Designing a minibinder against a phage protein from Eubacterium ramulus

Target phage protein: MQYELVYNNLGYSLPKYTAKISKEMEEIDKQNASMSVSQDRKYKTMYDFVRKTVGSEAAMEIFETDNFDEVDLNAITISYLGIRAGYDRPLLQAKRAANSIAIDENDKTVQTIMKILEKPEELNKLIQTVDKMPKNSQSMMGRFGA

Starting binder: PSLEEQLEEAIRRLDRSEDAEEMLDILFEMLRVIERIQRELPPSEAYRIFAKYRDDLQRGIFRFFAVLRSQ

Modelled complex:
Amino acid sequence: MQYELVYNNLGYSLPKYTAKISKEMEEIDKQNASMSVSQDRKYKTMYDFVRKTVGSEAAMEIFETDNFDEVDLNAITISYLGIRAGYDRPLLQAKRAANSIAIDENDKTVQTIMKILEKPEELNKLIQTVDKMPKNSQSMMGRFGA
Amino acid sequence: PSLEEQLEEAIRRLDRSEDAEEMLDILFEMLRVIERIQRELPPSEAYRIFAKYRDDLQRGIFRFFAVLRSQ
């Protein structure tokens, strides 16, 4: 079975969906849900997994750098989610071909990720636009004891 | 409704939703409203609106990714 990460309308081959890869992604998902793990560590873990899974050449195309401190964090998140969708897409397609009337939460998540991957630039633009918005100075002063 | 009212309503809808597909549609709607604010309003008014809602917008985006990752 062929698996593929689609990112910015380009397809990148994925290795076989082995039990090892499935377990690695489960551990990453658990780490991402943890409140005790720093955001930097969460991003580093996803970054390393994406690079290992798609290979260094594909990772250079996706991240546009080999330096973690320079990589777009949204590209890390979107590409990681894209790998998850790439492994799940054949199962979703088989369910639709079998005329399944039951769509579970994982199927909805895969459909949402596939929708993001169709227009990844728009979601990234929203995130970057909001990040560049002015901060409320009054809110900052309230946090420090005003 | 004004562009500020449209943005505020989209934020409220995003905060109430737990359906990732619905949340994504709302996020795209928010982007369109933000772009109209930047294009159609005086810079001082756009600045005021963005300063007022920045934290709410960022919280909504973070919550959306949390919903996606928790599946």
């Amino acid at each position: 079975m062929q698996y593929e990460l689609v990112y910015n309308n380009l397809g990148y081959s994925l290795p076989k969906y082995t039990a090892k890869i499935s377990k690695e992604m489960e551990e990453i998902d658990k780490q991402n849900a943890s409140m005790s793990v720093s955001q930097d560590r969460k991003y580093k873990t996803m970054y390393d997994f994406v690079r290992k899974t798609v290979g260094s050449e594909a990772a250079m195309e996706i991240f546009e750098t080999d330096n973690f401190d320079e990589v777009d964090l949204n590209a890390i998140t979107i590409s990681y989610l894209g790998i998850r969708a790439g492994y799940d897409r054949p199962l979703l397609q088989a369910k639709r071909a079998a005329n399944s009337i039951a769509i579970d939460e994982n199927d909805k998540t895969v459909q949402t990720i596939m929708k993001i991957l169709e227009k990844p630039e728009e979601l990234n633009k929203l995130i970057q636009t909001v990040d560049k918005m002015p901060k409320n100075s009054q809110s900052m002063m309230g946090r420090f004891g005003a | 409704p004004s562009l500020e009212e449209q943005l505020e309503e989209a934020i409220r809808r995003l905060d109430r939703s737990e359906d990732a597909e619905e949340m994504l549609d709302i996020l795209f709607e928010m982007l369109r409203v933000i772009e109209r604010i930047q294009r159609e309003l005086p810079p001082s008014e756009a600045y005021r609106i963005f300063a007022k809602y920045r934290d709410d917008l960022q919280r909504g985006i973070f919550r959306f990714f949390a919903v996606l990752r928790s599946q």

All structures and binding changes here are computer predictions, not laboratory measurements.

Mutant 1. What happens when the binder's Tyr47 changes to Val? Prediction: Computed binding goes down. Tyr47, in helix 3, rests against the target's Pro134. The mutant cannot be placed reliably, but Val is probably too short to substitute for an aromatic ring lying against proline.

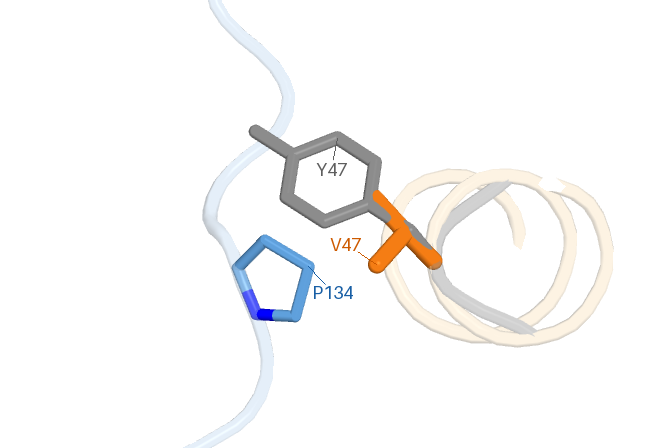
Tyr47 to Val overlaid on the starting pose near Pro134, with the old side chain gray, the new one orange and target residues blue. Throughout, dashed lines are the polar contacts of just the one model drawn; only those that persist from model to model count as bonds in the text.

Mutant 2. What about Phe28 to His, Glu35 to Asn, Phe65 to Arg and Leu68 to Ala together? Prediction: They come out far behind, with no dependable pose. Both phenylalanines touch the target's Leu123, Leu68 meets its Ile113, and Glu35 pairs with its Lys125. Losing hydrophobic surface and a salt bridge could each contribute.

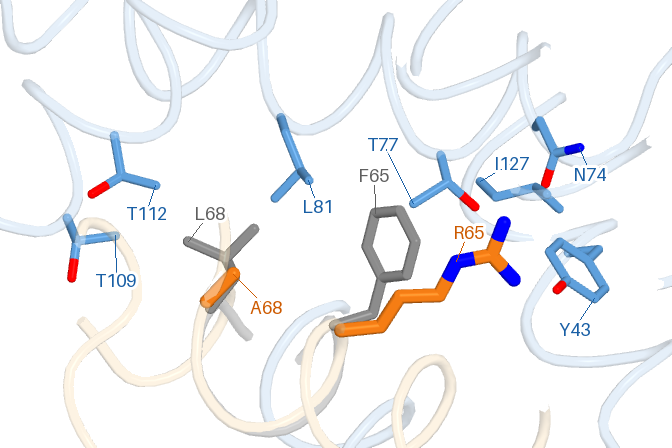
Phe65 to Arg and Leu68 to Ala, overlaid near target Leu81, Thr109, Thr112 and Ile127.

Mutant 3. How does the binder take Glu21 to Arg, Glu35 to Gln, Leu57 to Tyr and Gln58 to Leu? Prediction: It underperforms badly in silico. Its position is uncertain, but Gln35 cannot keep the salt bridge to the target's Lys125, and Tyr may crowd Leu57's spot against the target's Val130 and Met133.

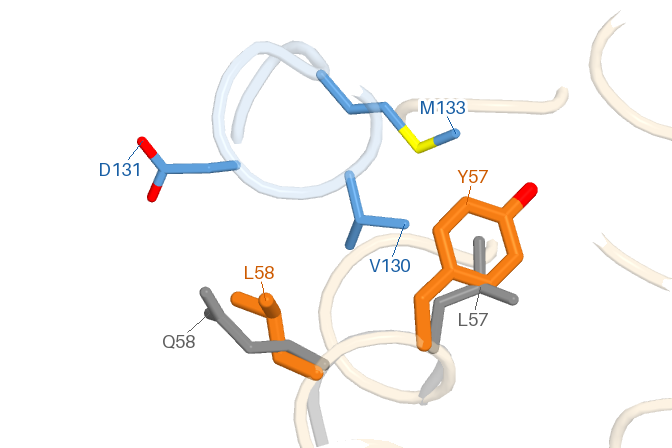
Leu57 to Tyr and Gln58 to Leu, overlaid near target Val130, Asp131 and Met133.

Mutant 4. Does Gln71 to Asn, at the binder's tail, matter? Prediction: Computed binding is about level, so Gln stays. Gln71 touches the target's Glu105 and Thr109 and hydrogen-bonds to its Asn106 backbone. The shorter Asn bonds to Thr109 instead, apparently a fair exchange.

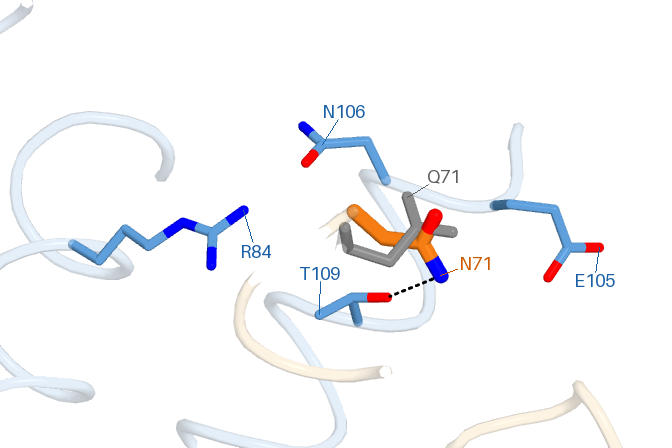
Gln71 to Asn with target Arg84, Glu105, Asn106 and Thr109.

Mutant 5. What does Leu24 to Glu do in helix 2? Prediction: It is predicted to weaken binding greatly. Leu24 nestles against the target's Thr112, Lys115 and Ile116, and no clear pose survives its replacement. Even with a lysine nearby, this site seems to need hydrocarbon, perhaps because burying a carboxylate costs it its surrounding water.

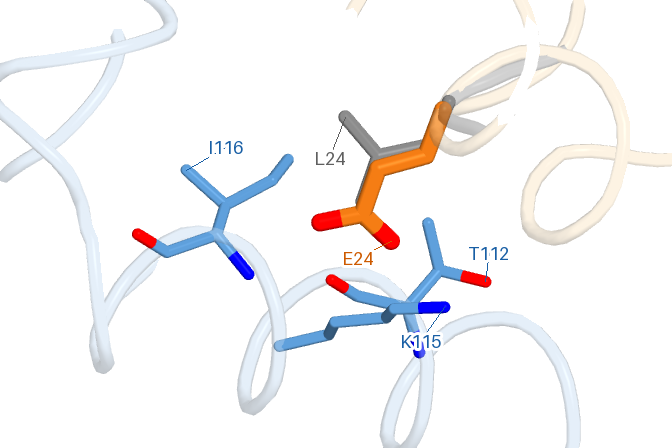
Leu24 to Glu, overlaid near target Thr112, Lys115 and Ile116.

Mutant 6. How do Leu24 to Val, Leu27 to Phe and Phe50 to Pro fare? Prediction: Computed binding drops steeply, leaving the arrangement unresolved. Val shortens the reach toward the target's Ile116, and Phe adds bulk by its Leu126. Pro removes a ring from the target's Met133 and Pro134 and may also kink helix 3.

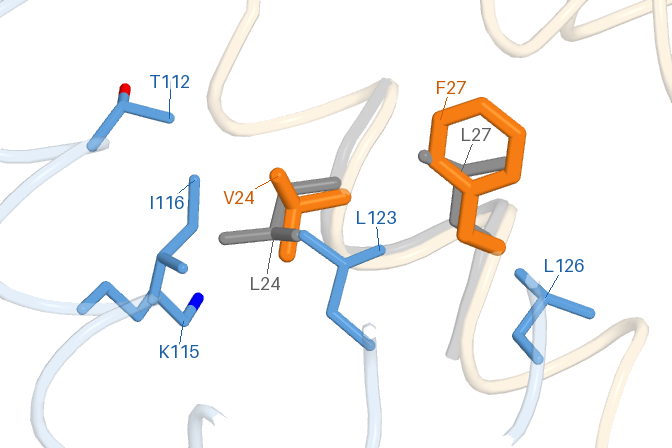
Leu24 to Val and Leu27 to Phe, overlaid near target Thr112, Ile116 and Leu126.

Mutant 7. And Leu27 to Pro, Leu31 to Phe and Arg54 to Gln? Prediction: This mutant trails by a wide margin and cannot be docked with confidence. Both leucines lie against the target's Leu126. Arg54 hydrogen-bonds to the target backbone at Val130, Asp131 and Met133 and forms a salt bridge with Asp131. Neutral Gln is unlikely to reproduce that network, though proline in helix 2 is equally suspect.

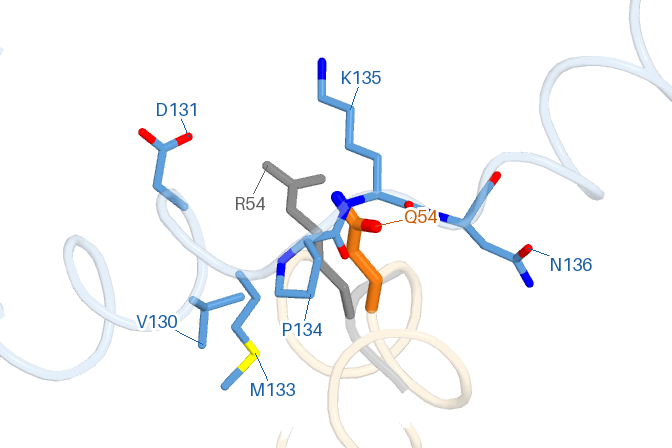
Arg54 to Gln, overlaid near target Val130, Asp131, Met133 and Lys135.

Mutant 8. What follows from Ala51 to Asn alone? Prediction: Computed binding goes down sharply. Ala51 sits against the target's Pro134. No trustworthy pose shows what Asn does, but a larger, polar side chain plausibly spoils a close fit.

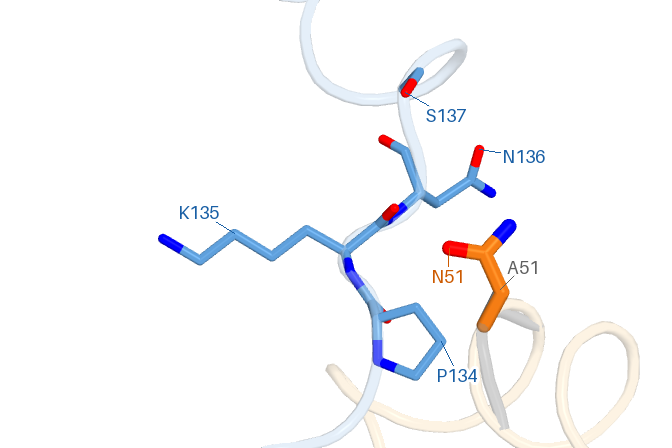
Ala51 to Asn, overlaid near target Pro134, Lys135 and Asn136.

Mutant 9. Where do Leu27 to Trp, Ile61 to Val and Gln71 to Tyr lead? Prediction: The mutant underperforms heavily in silico. With its placement in doubt, we can only infer that Trp crowds the target's Leu126, or that Val covers its Leu126, Ile127 and Val130 less well than Ile. Tyr also removes the tail's amide.

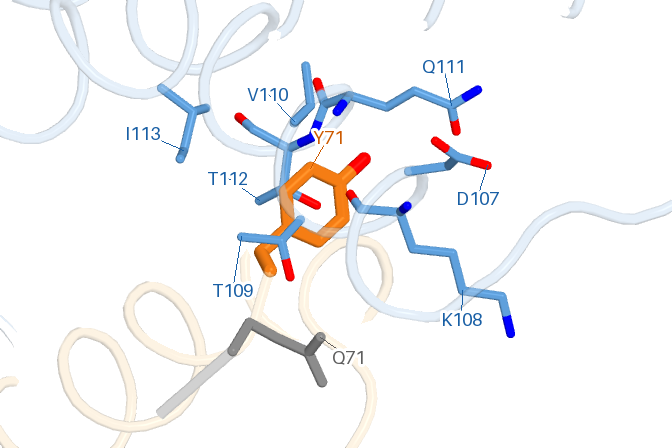
Gln71 to Tyr, overlaid near target Lys108, Thr109 and Thr112.

Mutant 10. Suppose we combine Glu21 to Leu, Phe28 to Leu, Gln38 to Glu and Gln71 to Leu? Prediction: The set is predicted to weaken binding severely, and no pose stands out. Binder residues 21 and 38 only graze the target. Phe28 loses its ring beside the target's Glu122 and Leu123, and Leu71 has no side-chain hydrogen bonds to offer, but the blame cannot be divided.

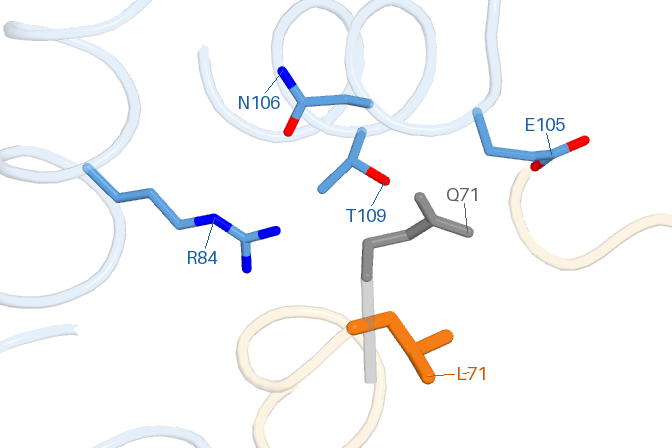
Gln71 to Leu, overlaid near target Glu105, Asn106 and Thr109.

Mutant 11. What is the effect of Asp15 to Glu, Ala51 to Val and Phe65 to Tyr? Prediction: They come out behind, with an uncertain pose. Asp15 has no lasting target contact. Val may crowd the target's Pro134, as suspected for Asn, while Tyr brings a hydroxyl toward its hydrophobic Leu81, Leu123 and Ile127.

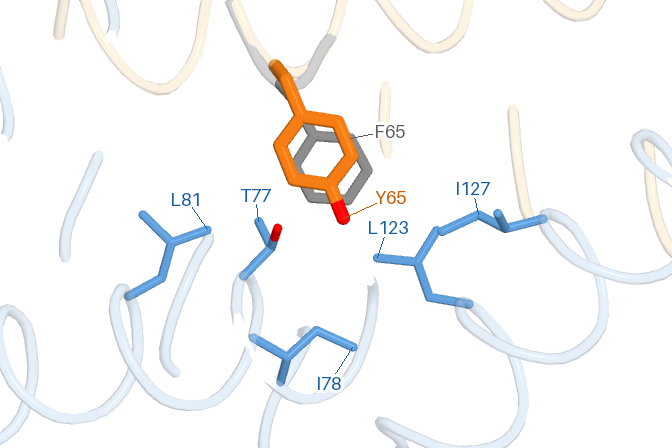
Phe65 to Tyr, overlaid near target Thr77, Leu81, Leu123 and Ile127.

Mutant 12. How about Phe28 to Asp, Leu31 to Val, Gln58 to Leu and Arg69 to Gln? Prediction: Computed binding falls. The new contacts cannot be trusted, but Asp would put negative charge near the target's Glu122, and Val offers less surface to its Leu126. Altering Arg69, which touches the target's Asn32, has no separable effect here.

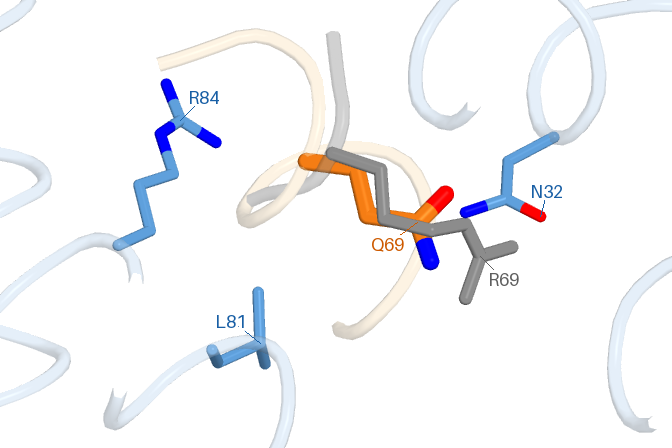
Arg69 to Gln, overlaid near target Asn32, Leu81 and Arg84.

Mutant 13. What comes of Ile61 to Trp, Phe65 to Thr and Leu68 to Trp? Prediction: The mutant finishes far behind, without a settled pose. These positions form a stripe along helix 3 facing the target's Val130, Ile127 and Ile113. Two large indoles flanking a small threonine probably match that surface poorly.

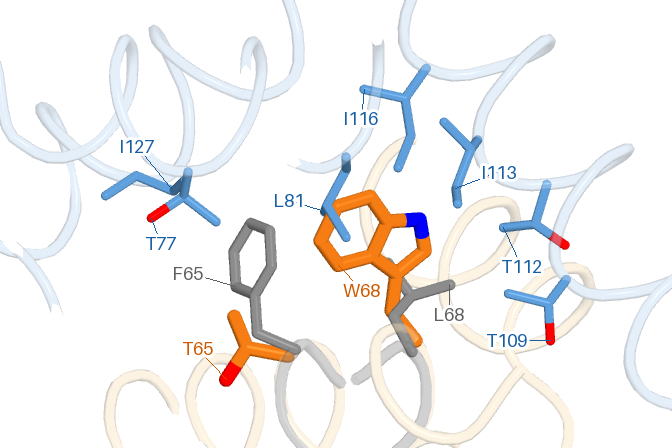
Leu68 to Trp and Phe65 to Thr, overlaid near target Leu81, Thr112, Ile113 and Ile127.

Mutant 14. What do Ala10 to Leu, Arg39 to Glu, Phe62 to Ala and Arg69 to Ala do? Prediction: They strongly outperform the start in silico, and this becomes the working design. Binder positions 10 and 39 make no steady target contact. Neither does Phe62, yet Ala62 meets the target's Ala33 and Met35, and Ala69 touches its Asp29 where Arg touched Asn32. The binder's Gln58 reaches target Met35 and its Glu21 pairs with target Lys115, while its Phe28 leaves Leu123 and its Phe65 leaves Thr77 and Leu81. Smaller side chains may let helix 3 settle against a new patch, though no replacement is tested alone.

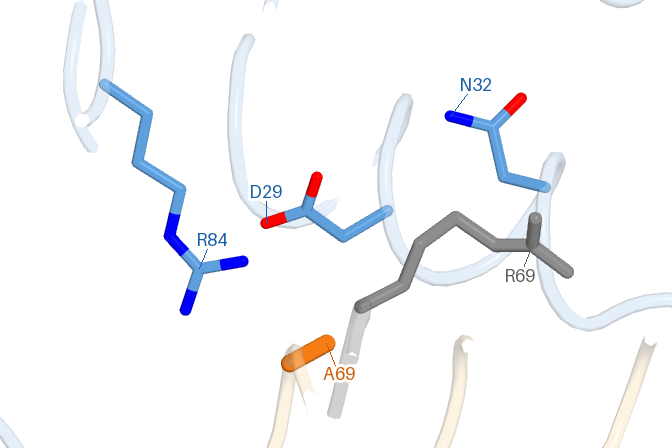
Arg69 to Ala with target Asp29, Asn32 and Arg84.

Mutant 15. What does Asp55 to Tyr do to the working design? Prediction: It is predicted to strengthen binding and is carried forward. Asp55 only brushes the target's Met35, whereas Tyr55 packs against it. An aromatic ring likely suits methionine's nonpolar, sulfur-containing side chain better than a carboxylate does.

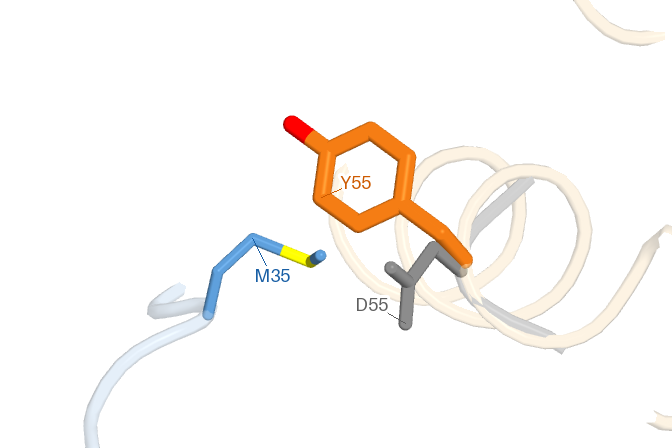
Asp55 to Tyr with target Met35.

Mutant 16. Next, what about Arg32 to Tyr, Phe50 to Ser, Arg59 to Tyr and Leu68 to Asn? Prediction: Computed binding plunges, and no reliable complex emerges. Arg32's salt bridge to the target's Glu122 goes, and Arg59's contact with its Met35 is put at risk. Small polar residues also replace Phe50 against the target's Met133 and Pro134, and Leu68 against its Thr109 and Thr112. Any of these could matter.

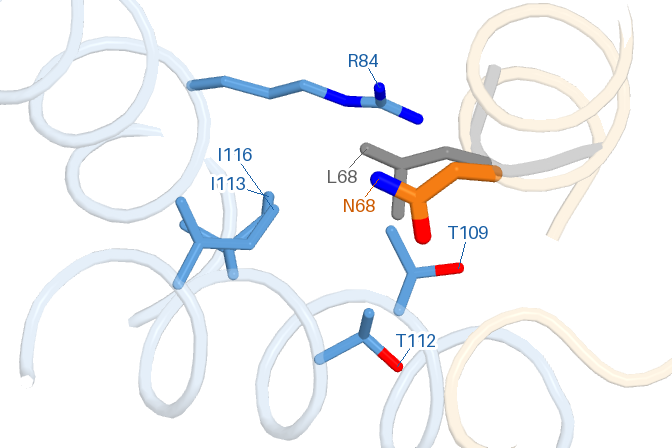
Leu68 to Asn, overlaid near target Arg84, Thr109 and Thr112.

Mutant 17. What does Gln38 to Glu do by itself? Prediction: It greatly underperforms the working design in silico. Both side chains merely skim the target's Thr129, so the contacts do not explain the drop.

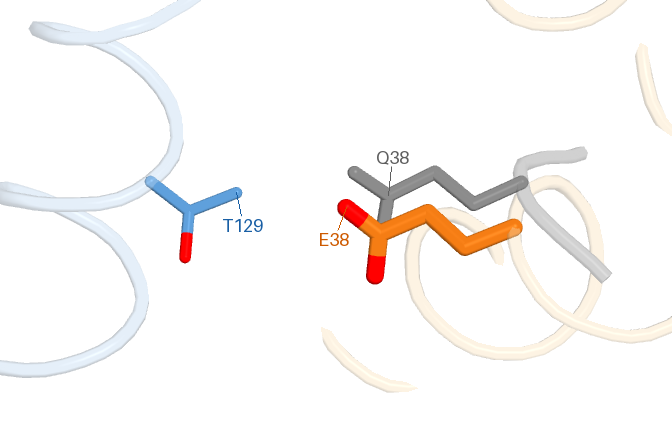
Gln38 to Glu with target Thr129.

Mutant 18. And Gln38 to Glu together with Glu9 to Ser and Met30 to Ile? Prediction: The mutant roughly ties with the working design, which stays. Ser9 has no steady contact, Ile30 lightly touches the target's Leu126, and Glu38 still skims its Thr129. Glu38's effect appears to depend on context, for reasons the contacts leave open.

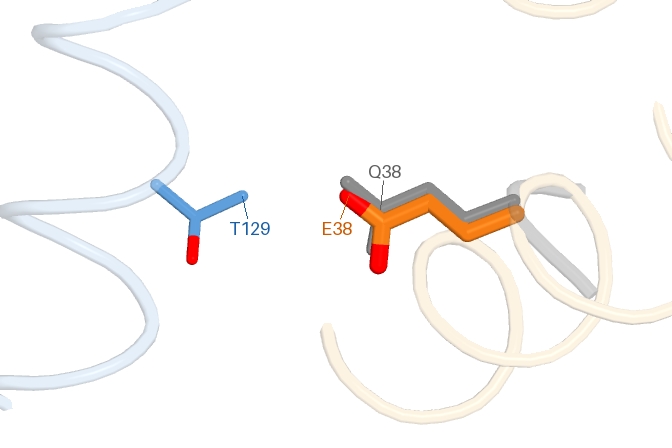
Gln38 to Glu, in the triple mutant, with target Thr129.

Mutant 19. How does the combination of Met30 to Ile, Gln38 to Glu and Phe64 to Ile compare? Prediction: It comes out ahead and is kept. Ile64 touches the target's Thr112 and Ile116 more lightly than Phe, Ile30 has no steady contact, and Glu38 remains marginal. The binder's Phe28 gains target Lys119 and Leu123, and its Leu68 gains Asp29, while its Glu21 loses the salt bridge to Lys115 and its Gln71 a backbone hydrogen bond with Thr109. Less bulk at 64 may allow repacking, but that replacement is not isolated.

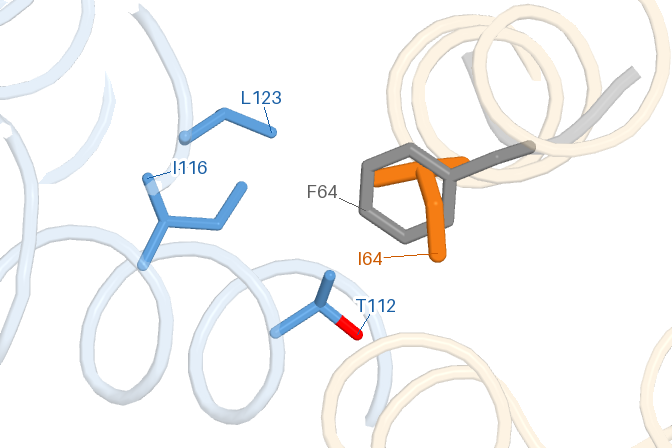
Phe64 to Ile with target Thr112, Ile116 and Leu123.

The best design, far ahead of the start in the prediction and with a confidently modelled interface, combines mutants 14, 15 and 19: PSLEEQLEELIRRLDRSEDAEEMLDILFEILRVIERIEEELPPSEAYRIFAKYRYDLQRGIARIFAVLASQ

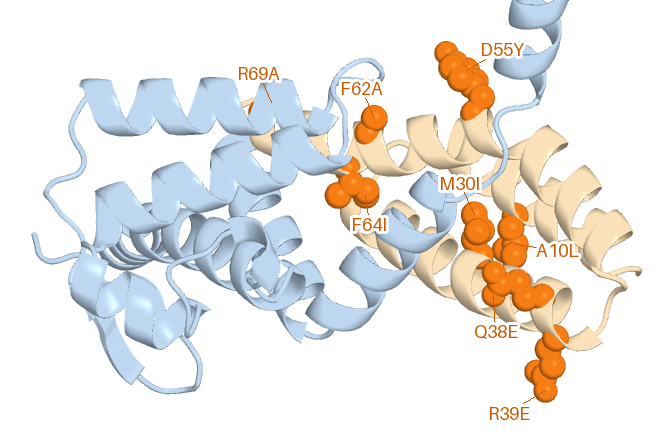
The final complex, with the target pale blue, the binder pale orange and side chains that differ from the start as orange spheres.

What, then, does this target want? The predictions favor a hydrophobic face on binder helices 2 and 3. Leu24, Leu27, Phe28, Leu31, Leu57, Ile61, Phe65 and Leu68 cover the target from Thr112 to Met133, although only Leu24 is tested alone. Around the target's Pro134, they favor an aromatic residue at binder position 47 and a small one at 51, alongside Phe50. Near the target's Asp29, Ala33 and Met35, they favor Tyr at 55 and, as part of a group, Ala at 62 and 69.

The favored design also keeps the binder's Asp25 and Glu35 paired with the target's Lys115 and Lys125, and its Arg54 bonded to Asp131 and the nearby backbone. The tail accepts either Gln or Asn, while Glu38 is risky and succeeds only in combination. The predictions argue against charge at binder position 24, shrinking 47 or enlarging 51 and, less certainly, against prolines in the contact helices and polar or oversized residues in the hydrophobic face.